# Side-chain replacements in a minibinder against a HypC/HybG/HupF family chaperone

The target is a HypC/HybG/HupF family hydrogenase formation chaperone from unclassified Methanosarcina.

Target sequence: MCIAIPGKIKSIVNENTATIDMGGICRDVNMDLMGGANESMIGKHFLVHVGYAIAEISEEESEETMRLLKQIAGLDDSDTFETEST

Starting minibinder sequence: SERLERLLRLIKEFIEELREQVEDDEVVENYAKALKKADEYDDEDLEALVLAAARAIKYVAPRVHKEHGIKLSPRLEKLLKEIDEEAEKFEEEN

Predicted starting complex, target first:
Amino acid sequence: MCIAIPGKIKSIVNENTATIDMGGICRDVNMDLMGGANESMIGKHFLVHVGYAIAEISEEESEETMRLLKQIAGLDDSDTFETEST
Amino acid sequence: SERLERLLRLIKEFIEELREQVEDDEVVENYAKALKKADEYDDEDLEALVLAAARAIKYVAPRVHKEHGIKLSPRLEKLLKEIDEEAEKFEEEN
């Protein structure tokens, strides 16, 4: 799987690890490629690949990317998606 | 493994050459530091870092190019392409 998943930093675990919320699922993520983990990152959005944050993205980019991923996976439970024309 | 070590060497070479061209870039320095820490990890931890770094470098190089106005040398372009190809081969085999 080559898709990077967007997420929002919720808390800091230690100097290299943060908890990231990826579409409602919280997981630990290694922040070493981003220079380590610190409290200023809370609320910021990152792309995640193989357990690492690989790039910081804007909230707008994060929301758009997550929306596209849900559409591809068919995980959007919106009534407007399957029962009516989009 | 020999393939993983080759990929790591290619990534380090790319970052070091880019680092010489872009002074005091925080993102490039963060990548260099992370790759140095991984030199002493076991194969399982190293695999994850190397694959993550190979993917991340595809985001960093264009950003650095745009922000600093630095064109990738032919050597840097070749390294980036080789890194991408080696990473893809590694994922397909494993």
């Amino acid at each position: 799987m080559c898709i990077a998943i967007p997420g929002k930093i919720k808390s800091i675990v230690n100097e290299n690890t943060a908890t990231i919320d990826m579409g409602g699922i919280c997981r630990d993520v290694n922040m070493d490629l981003m220079g380590g983990a610190n409290e200023s990152m809370i609320g910021k959005h990152f792309l995640v690949h193989v357990g690492y944050a690989i790039a910081e993205i804007s909230e707008e980019e994060s929301e758009e990317t997550m929306r596209l991923l849900k559409q591809i996976a068919g995980l959007d439970d919106s009534d407007t998606f399957e029962t009516e024309s989009t | 493994s020999e393939r993983l070590e080759r990929l790591l060497r290619l990534i380090k070479e790319f970052i070091e050459e880019l680092r010489e061209q872009v002074e005091d870039d925080e993102v490039v320095e963060n990548y260099a530091k992370a790759l140095k820490k991984a030199d002493e990890y076991d194969d399982e931890d190293l695999e994850a870092l190397v694959l993550a770094a190979a993917r991340a470098i595809k985001y960093v190089a264009p950003r650095v190019h745009k922000e600093h106005g630095i064109k990738l040398s032919p050597r840097l372009e070749k390294l980036l392409k080789e890194i991408d190809e080696e990473a893809e081969k590694f994922e397909e085999e494993n």

All structures and outcomes described here come from computational prediction of the binding interface, not from measurement.

## A to W at position 34

The variant with A to W at position 34 is expected to bind more weakly than the running best, here the starting design. In binder helix 2, A34 rests against target D32 and L33, whereas tryptophan keeps only the L33 contact. Binder K37 also loses its salt bridge to target D32, and binder R55 and Y59 part from target I54 and A55, respectively. The large indole probably pries the surfaces apart.

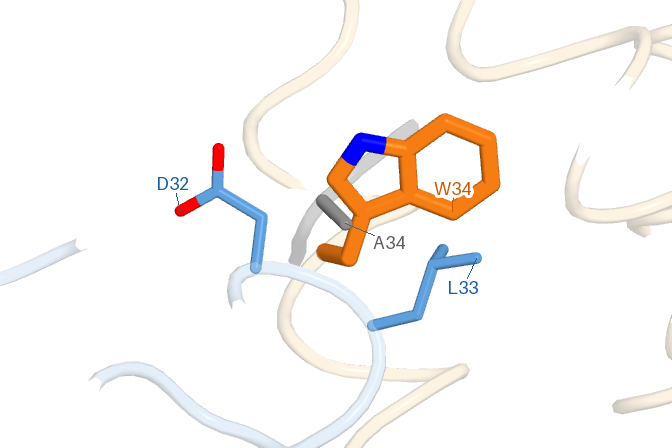
A to W at position 34, with the old side chain in gray, the new one in orange, and target D32 and L33 in blue. Throughout, dashed lines are the polar contacts of just the one model drawn; the text goes by what most predictions agree on, which may be fewer bonds.

## A to V at position 52

As a result of A to V at position 52, predicted affinity toward the target falls. In binder helix 3, A52 lies against target Y52. Valine additionally reaches target H49 and V50, but binder R55 loses contact with target I54. The branched side chain may crowd a site suited to a methyl group, so touching more residues need not mean a better fit.

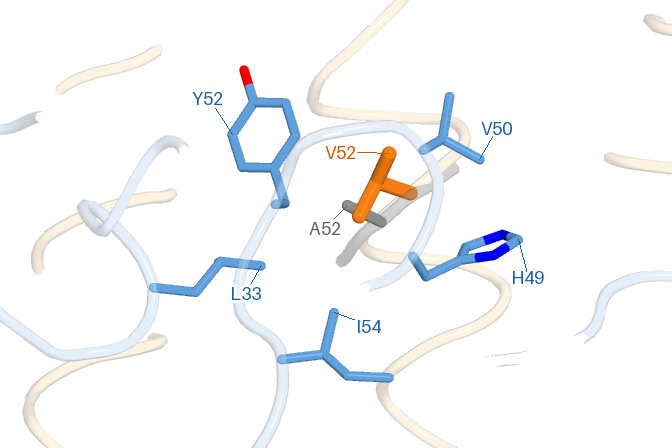
A to V at position 52, among target L33, H49, V50, Y52 and I54.

## Y to S at position 31 and R to D at position 55

If Y to S at position 31 and R to D at position 55 are tested together, the design should come out far behind the running best. Binder Y31, in helix 2, covers target L33 and M34 and hydrogen-bonds to the backbone of target I54, while serine only grazes L33. In helix 3, binder R55 lies along target H49 and I54; aspartate keeps H49 and adds a hydrogen bond to it, but gives up I54. The new bond apparently cannot offset the lost contacts, although the two replacements cannot be judged separately.

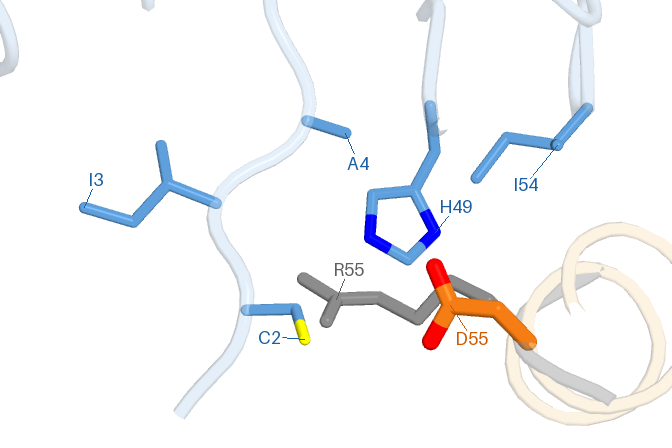
R to D at position 55, with target C2, I3, A4, H49 and I54.

## A to I at position 53 and A to V at position 56

The variant with A to I at position 53 and A to V at position 56 is predicted to bind much more weakly than the running best. Both alanines are in binder helix 3, where A53 brushes target L33 and A56 sits against target I54. The variant has no reliable placement on the target, so its contacts are unknown. Two bulkier, branched side chains may keep the helix from seating.

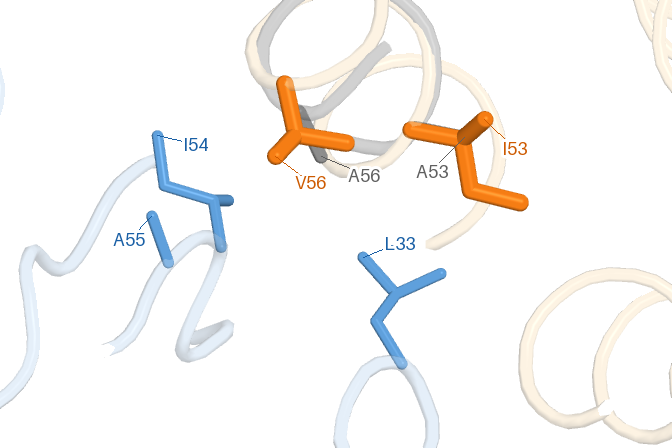
A to I at position 53 and A to V at position 56, laid onto the earlier design's pose beside target L33, I54 and A55.

## N to I at position 30 and A to W at position 56

As a result of N to I at position 30 and A to W at position 56, much of the predicted affinity is lost. Binder N30, in helix 2, contacts target M34 and G35 and hydrogen-bonds to the M34 backbone, which an isoleucine side chain cannot do. Tryptophan puts a large ring where binder A56 meets target I54. Either could be harmful, and the modelled complex is too uncertain to show what happens.

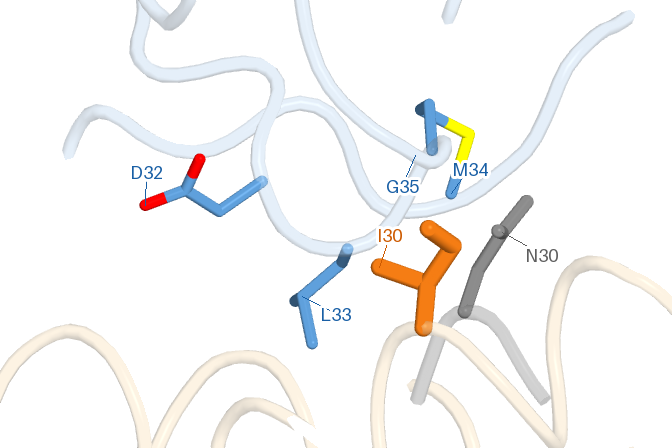
N to I at position 30, next to target D32, L33, M34 and G35.

## A to L at position 56

If A to L at position 56 is tested, it should finish far behind the running best. Leucine retains the alanine's contact with target I54 and adds target L33, but binder Y31 loses its hydrogen bond to the I54 backbone. This single replacement suggests that bulk at position 56 is enough to disturb the neighboring interface, even when a nonpolar side chain meets nonpolar partners.

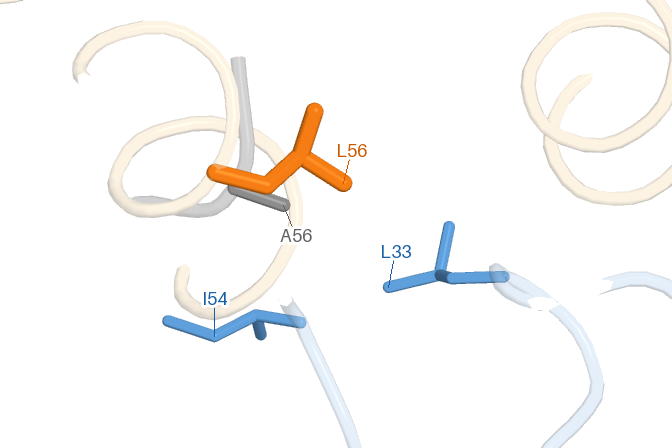
A to L at position 56, with target L33 and I54.

## A to L at position 52

The variant with A to L at position 52 is expected to show much weaker binding than the running best. Binder A52 fits against target Y52, whereas with leucine no dependable arrangement of the complex emerges. As with valine, a shortage of room is the likely cause.

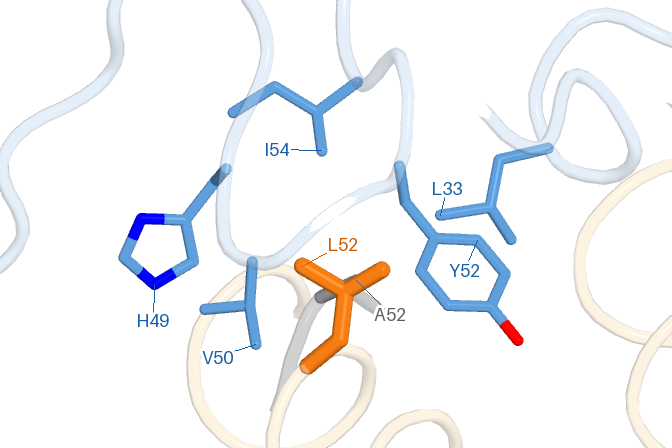
A to L at position 52, near target L33, H49, V50, Y52 and I54.

## A to W at position 52

As a result of A to W at position 52, computed affinity drops sharply. Tryptophan might in principle stack on target Y52, the alanine's partner, but the binder can no longer be positioned with confidence. Any benefit of an aromatic ring appears to be outweighed by its size.

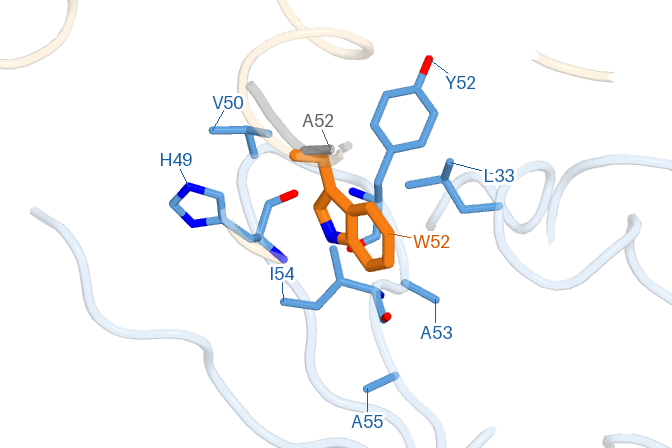
A to W at position 52, laid onto the earlier design's pose among target residues including H49, V50, Y52 and I54.

## E to K at position 91

If E to K at position 91 is tested, it should come out level with the running best. In binder helix 4, E91 skims target C2 and H49, and lysine makes similarly faint contact with target M1. Such peripheral contact may explain why reversing the charge matters little. The replacement is not kept.

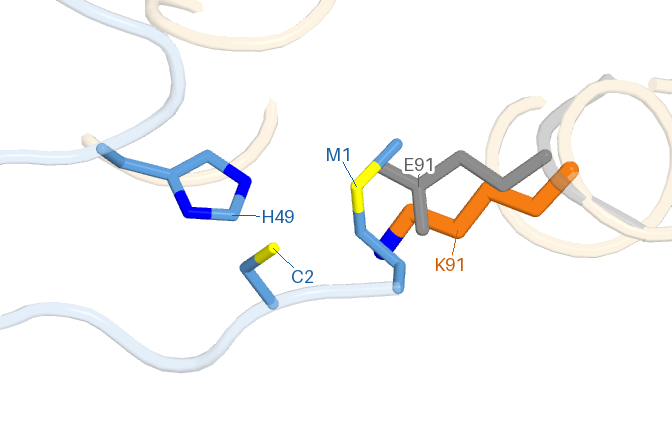
E to K at position 91, with target M1, C2 and H49.

## A to Y at position 34 and A to R at position 52

The variant with A to Y at position 34 and A to R at position 52 is expected to bind far more weakly than the running best. Binder A34 adjoins target D32 and L33, and binder A52 adjoins target Y52; the variant yields no trustworthy complex for comparison. Crowding would agree with the single replacements at both sites, though the share of each is unknown.

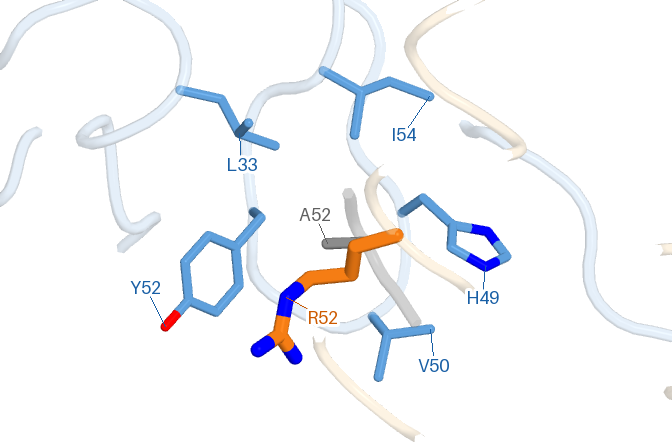
A to R at position 52, beside target L33, H49, V50, Y52 and I54.

## N to S at position 30

As a result of N to S at position 30, predicted affinity is neither gained nor lost. Serine gives up the hydrogen bond to the target M34 backbone and only lightly touches the target loop from D32 to G35. Binder A34 and L49 also lose their packing against target L33. The contacts do not explain why these losses cost so little. The running best retains N30.

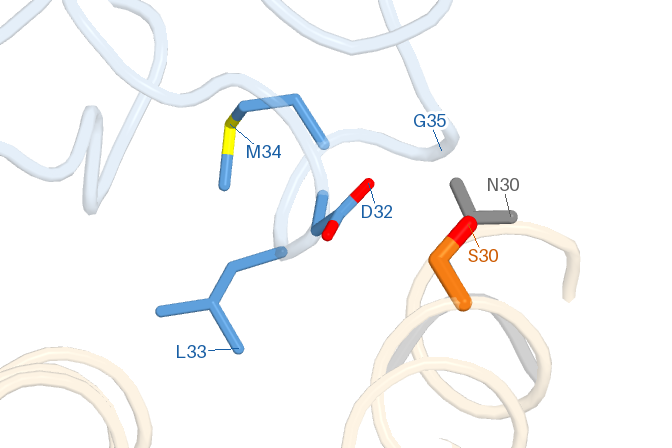
N to S at position 30, with target D32, L33, M34 and G35.

## L to N at position 49

If L to N at position 49 is tested, it should fall behind the running best. Binder L49, in helix 3, spans target L33 and Y52, while asparagine reaches only Y52. Binder R55 also separates from target I54. A polar amide is probably a poor substitute for leucine on this hydrophobic patch.

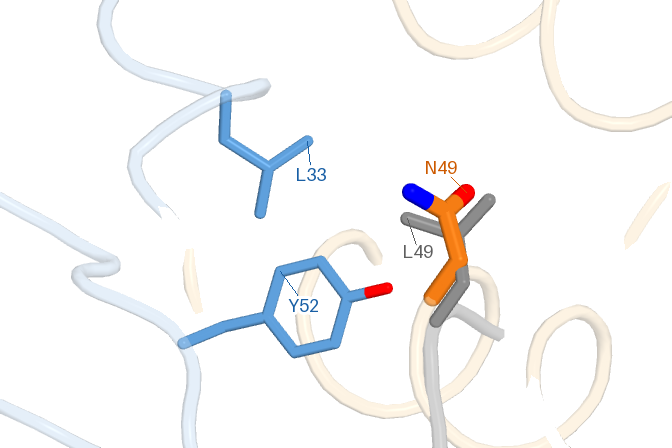
L to N at position 49, with target L33 and Y52.

## A to P at position 48

The variant with A to P at position 48 is predicted to show stronger binding than the running best. Binder A48 contacts target Y52, and proline keeps that contact while adding target V50. Its compact ring plausibly covers more nonpolar surface, and the position lies early in helix 3, where proline is generally easier to accommodate than in mid-helix. This design becomes the running best.

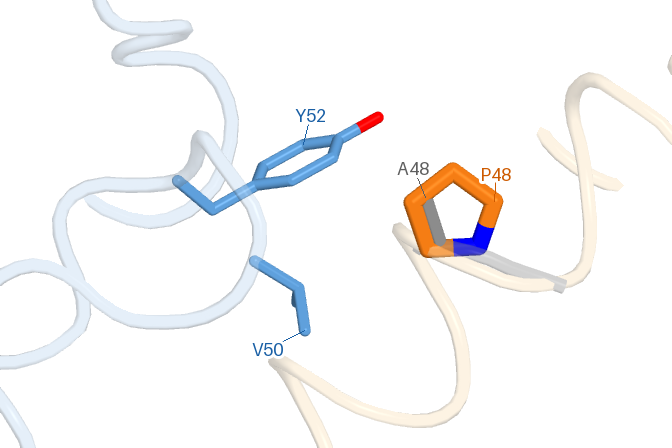
A to P at position 48, with target V50 and Y52.

## L to Q at position 18

As a result of L to Q at position 18, modelled affinity is essentially unchanged. Neither residue at this site in binder helix 1 makes lasting contact with the target. Elsewhere, binder R63 gains a salt bridge with target E61, while binder P48 and Y59 lose target V50 and I54, respectively. These indirect shifts may cancel, and L18 stays.

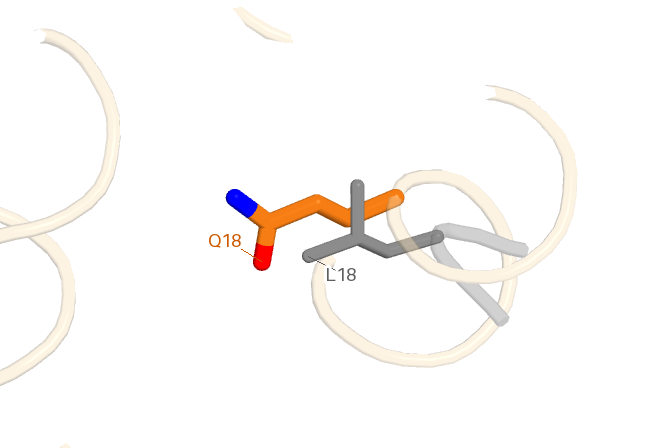
L to Q at position 18, with no target residue close enough to draw.

## E to A at position 13 and E to G at position 40

If E to A at position 13 and E to G at position 40 are tested together, the design should come out ahead of the running best. The sites lie in binder helices 1 and 2, and neither steadily touches the target before or after, so contacts do not explain the gain. Removing two negative charges might ease repulsion from the acidic target, but neither replacement can be credited alone. Both are carried forward with P48.

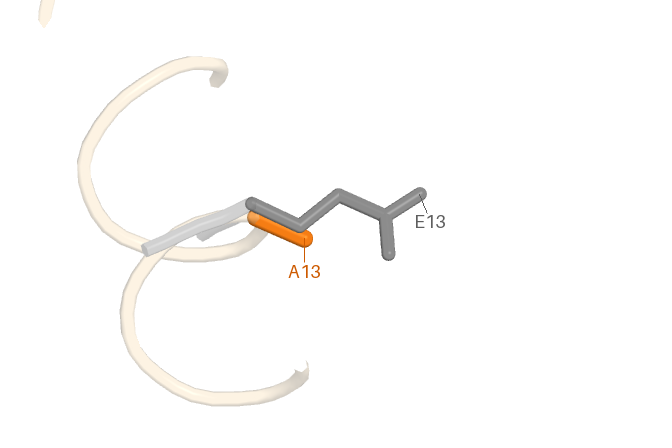
E to A at position 13, with no target residue near enough to show.

## E to R at position 77

The variant with E to R at position 77 is expected to bind on par with the running best. Neither glutamate nor arginine at this site in binder helix 4 consistently meets the target. Making the binder less negative therefore does not seem to help everywhere, and E77 is retained.

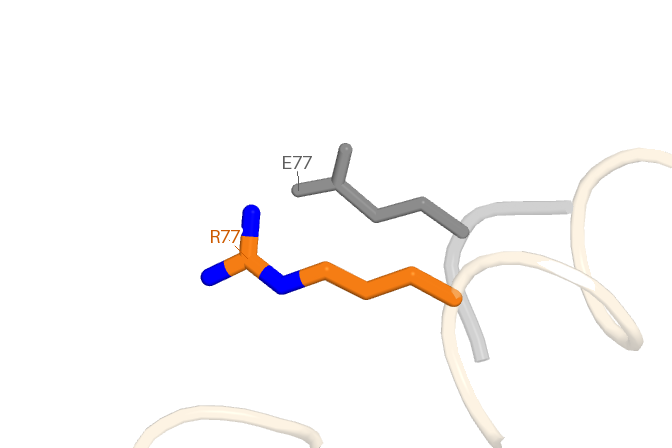
E to R at position 77, with no target residue within drawing range.

## A to G at position 56

As a result of A to G at position 56, predicted affinity toward the target rises. Alanine presses against target I54, whereas glycine only grazes it, and binder A53 now settles against target L33. Removing the methyl group may let helix 3 seat more closely, despite glycine's usual cost to helix stability. This reading agrees with the poor outcomes of designs carrying valine, leucine or tryptophan here. The replacement is kept.

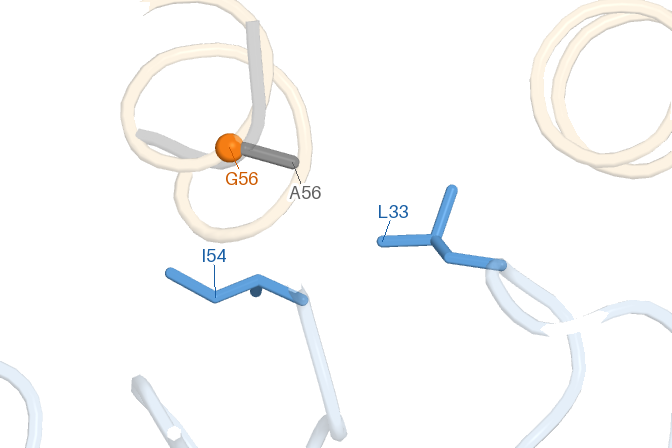
A to G at position 56, with target L33 and I54.

## The final design and what the predictions favor

The best design overall combines E to A at position 13, E to G at position 40, A to P at position 48 and A to G at position 56. It is predicted to bind far better than the starting design, and its interface is modelled with confidence.

Final sequence: SERLERLLRLIKAFIEELREQVEDDEVVENYAKALKKADGYDDEDLEPLVLAAARGIKYVAPRVHKEHGIKLSPRLEKLLKEIDEEAEKFEEEN

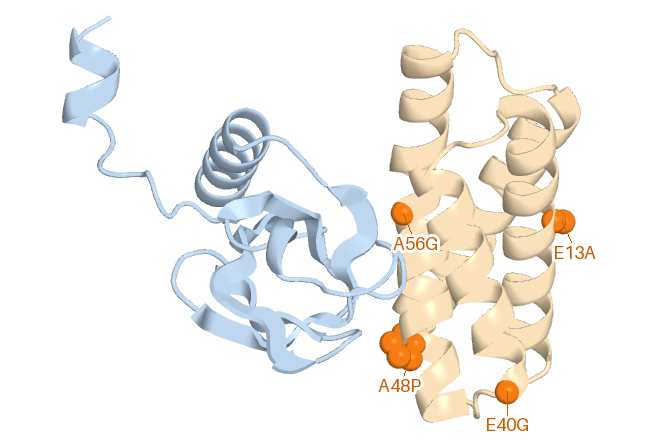
The whole final complex, with the target in pale blue, the binder in pale orange, and side chains that differ from the start as orange spheres.

The predictions favor a close fit of binder helices 2 and 3 over the hydrophobic surface formed by target L33, V50, Y52 and I54. In helix 2, binder Y31 offers a ring to target L33 and a hydrogen bond to the target I54 backbone, although it is never replaced alone. Binder A34 is best left small, and the positive K37 pairs with target D32. Binder position 30 accepts either asparagine or serine.

In helix 3, the favored residues are proline at 48 against target V50 and Y52, nonpolar leucine at 49 across target L33 and Y52, alanine at 52 and glycine at 56. Binder A53 meets target L33, binder R55 reaches target H49 and I54, and binder Y59 covers target L47, I54 and A55. In the final model, binder E88 and E92 also contact target M1, and binder E91 hydrogen-bonds to target H49, though the value of these helix 4 contacts is not established.

The predictions argue against a polar residue such as asparagine at binder position 49 and against shortening Y31 and R55 together. Above all, they disfavor added bulk at binder positions 34, 52 and 56, where small side chains appear to let the surrounding residues reach the target.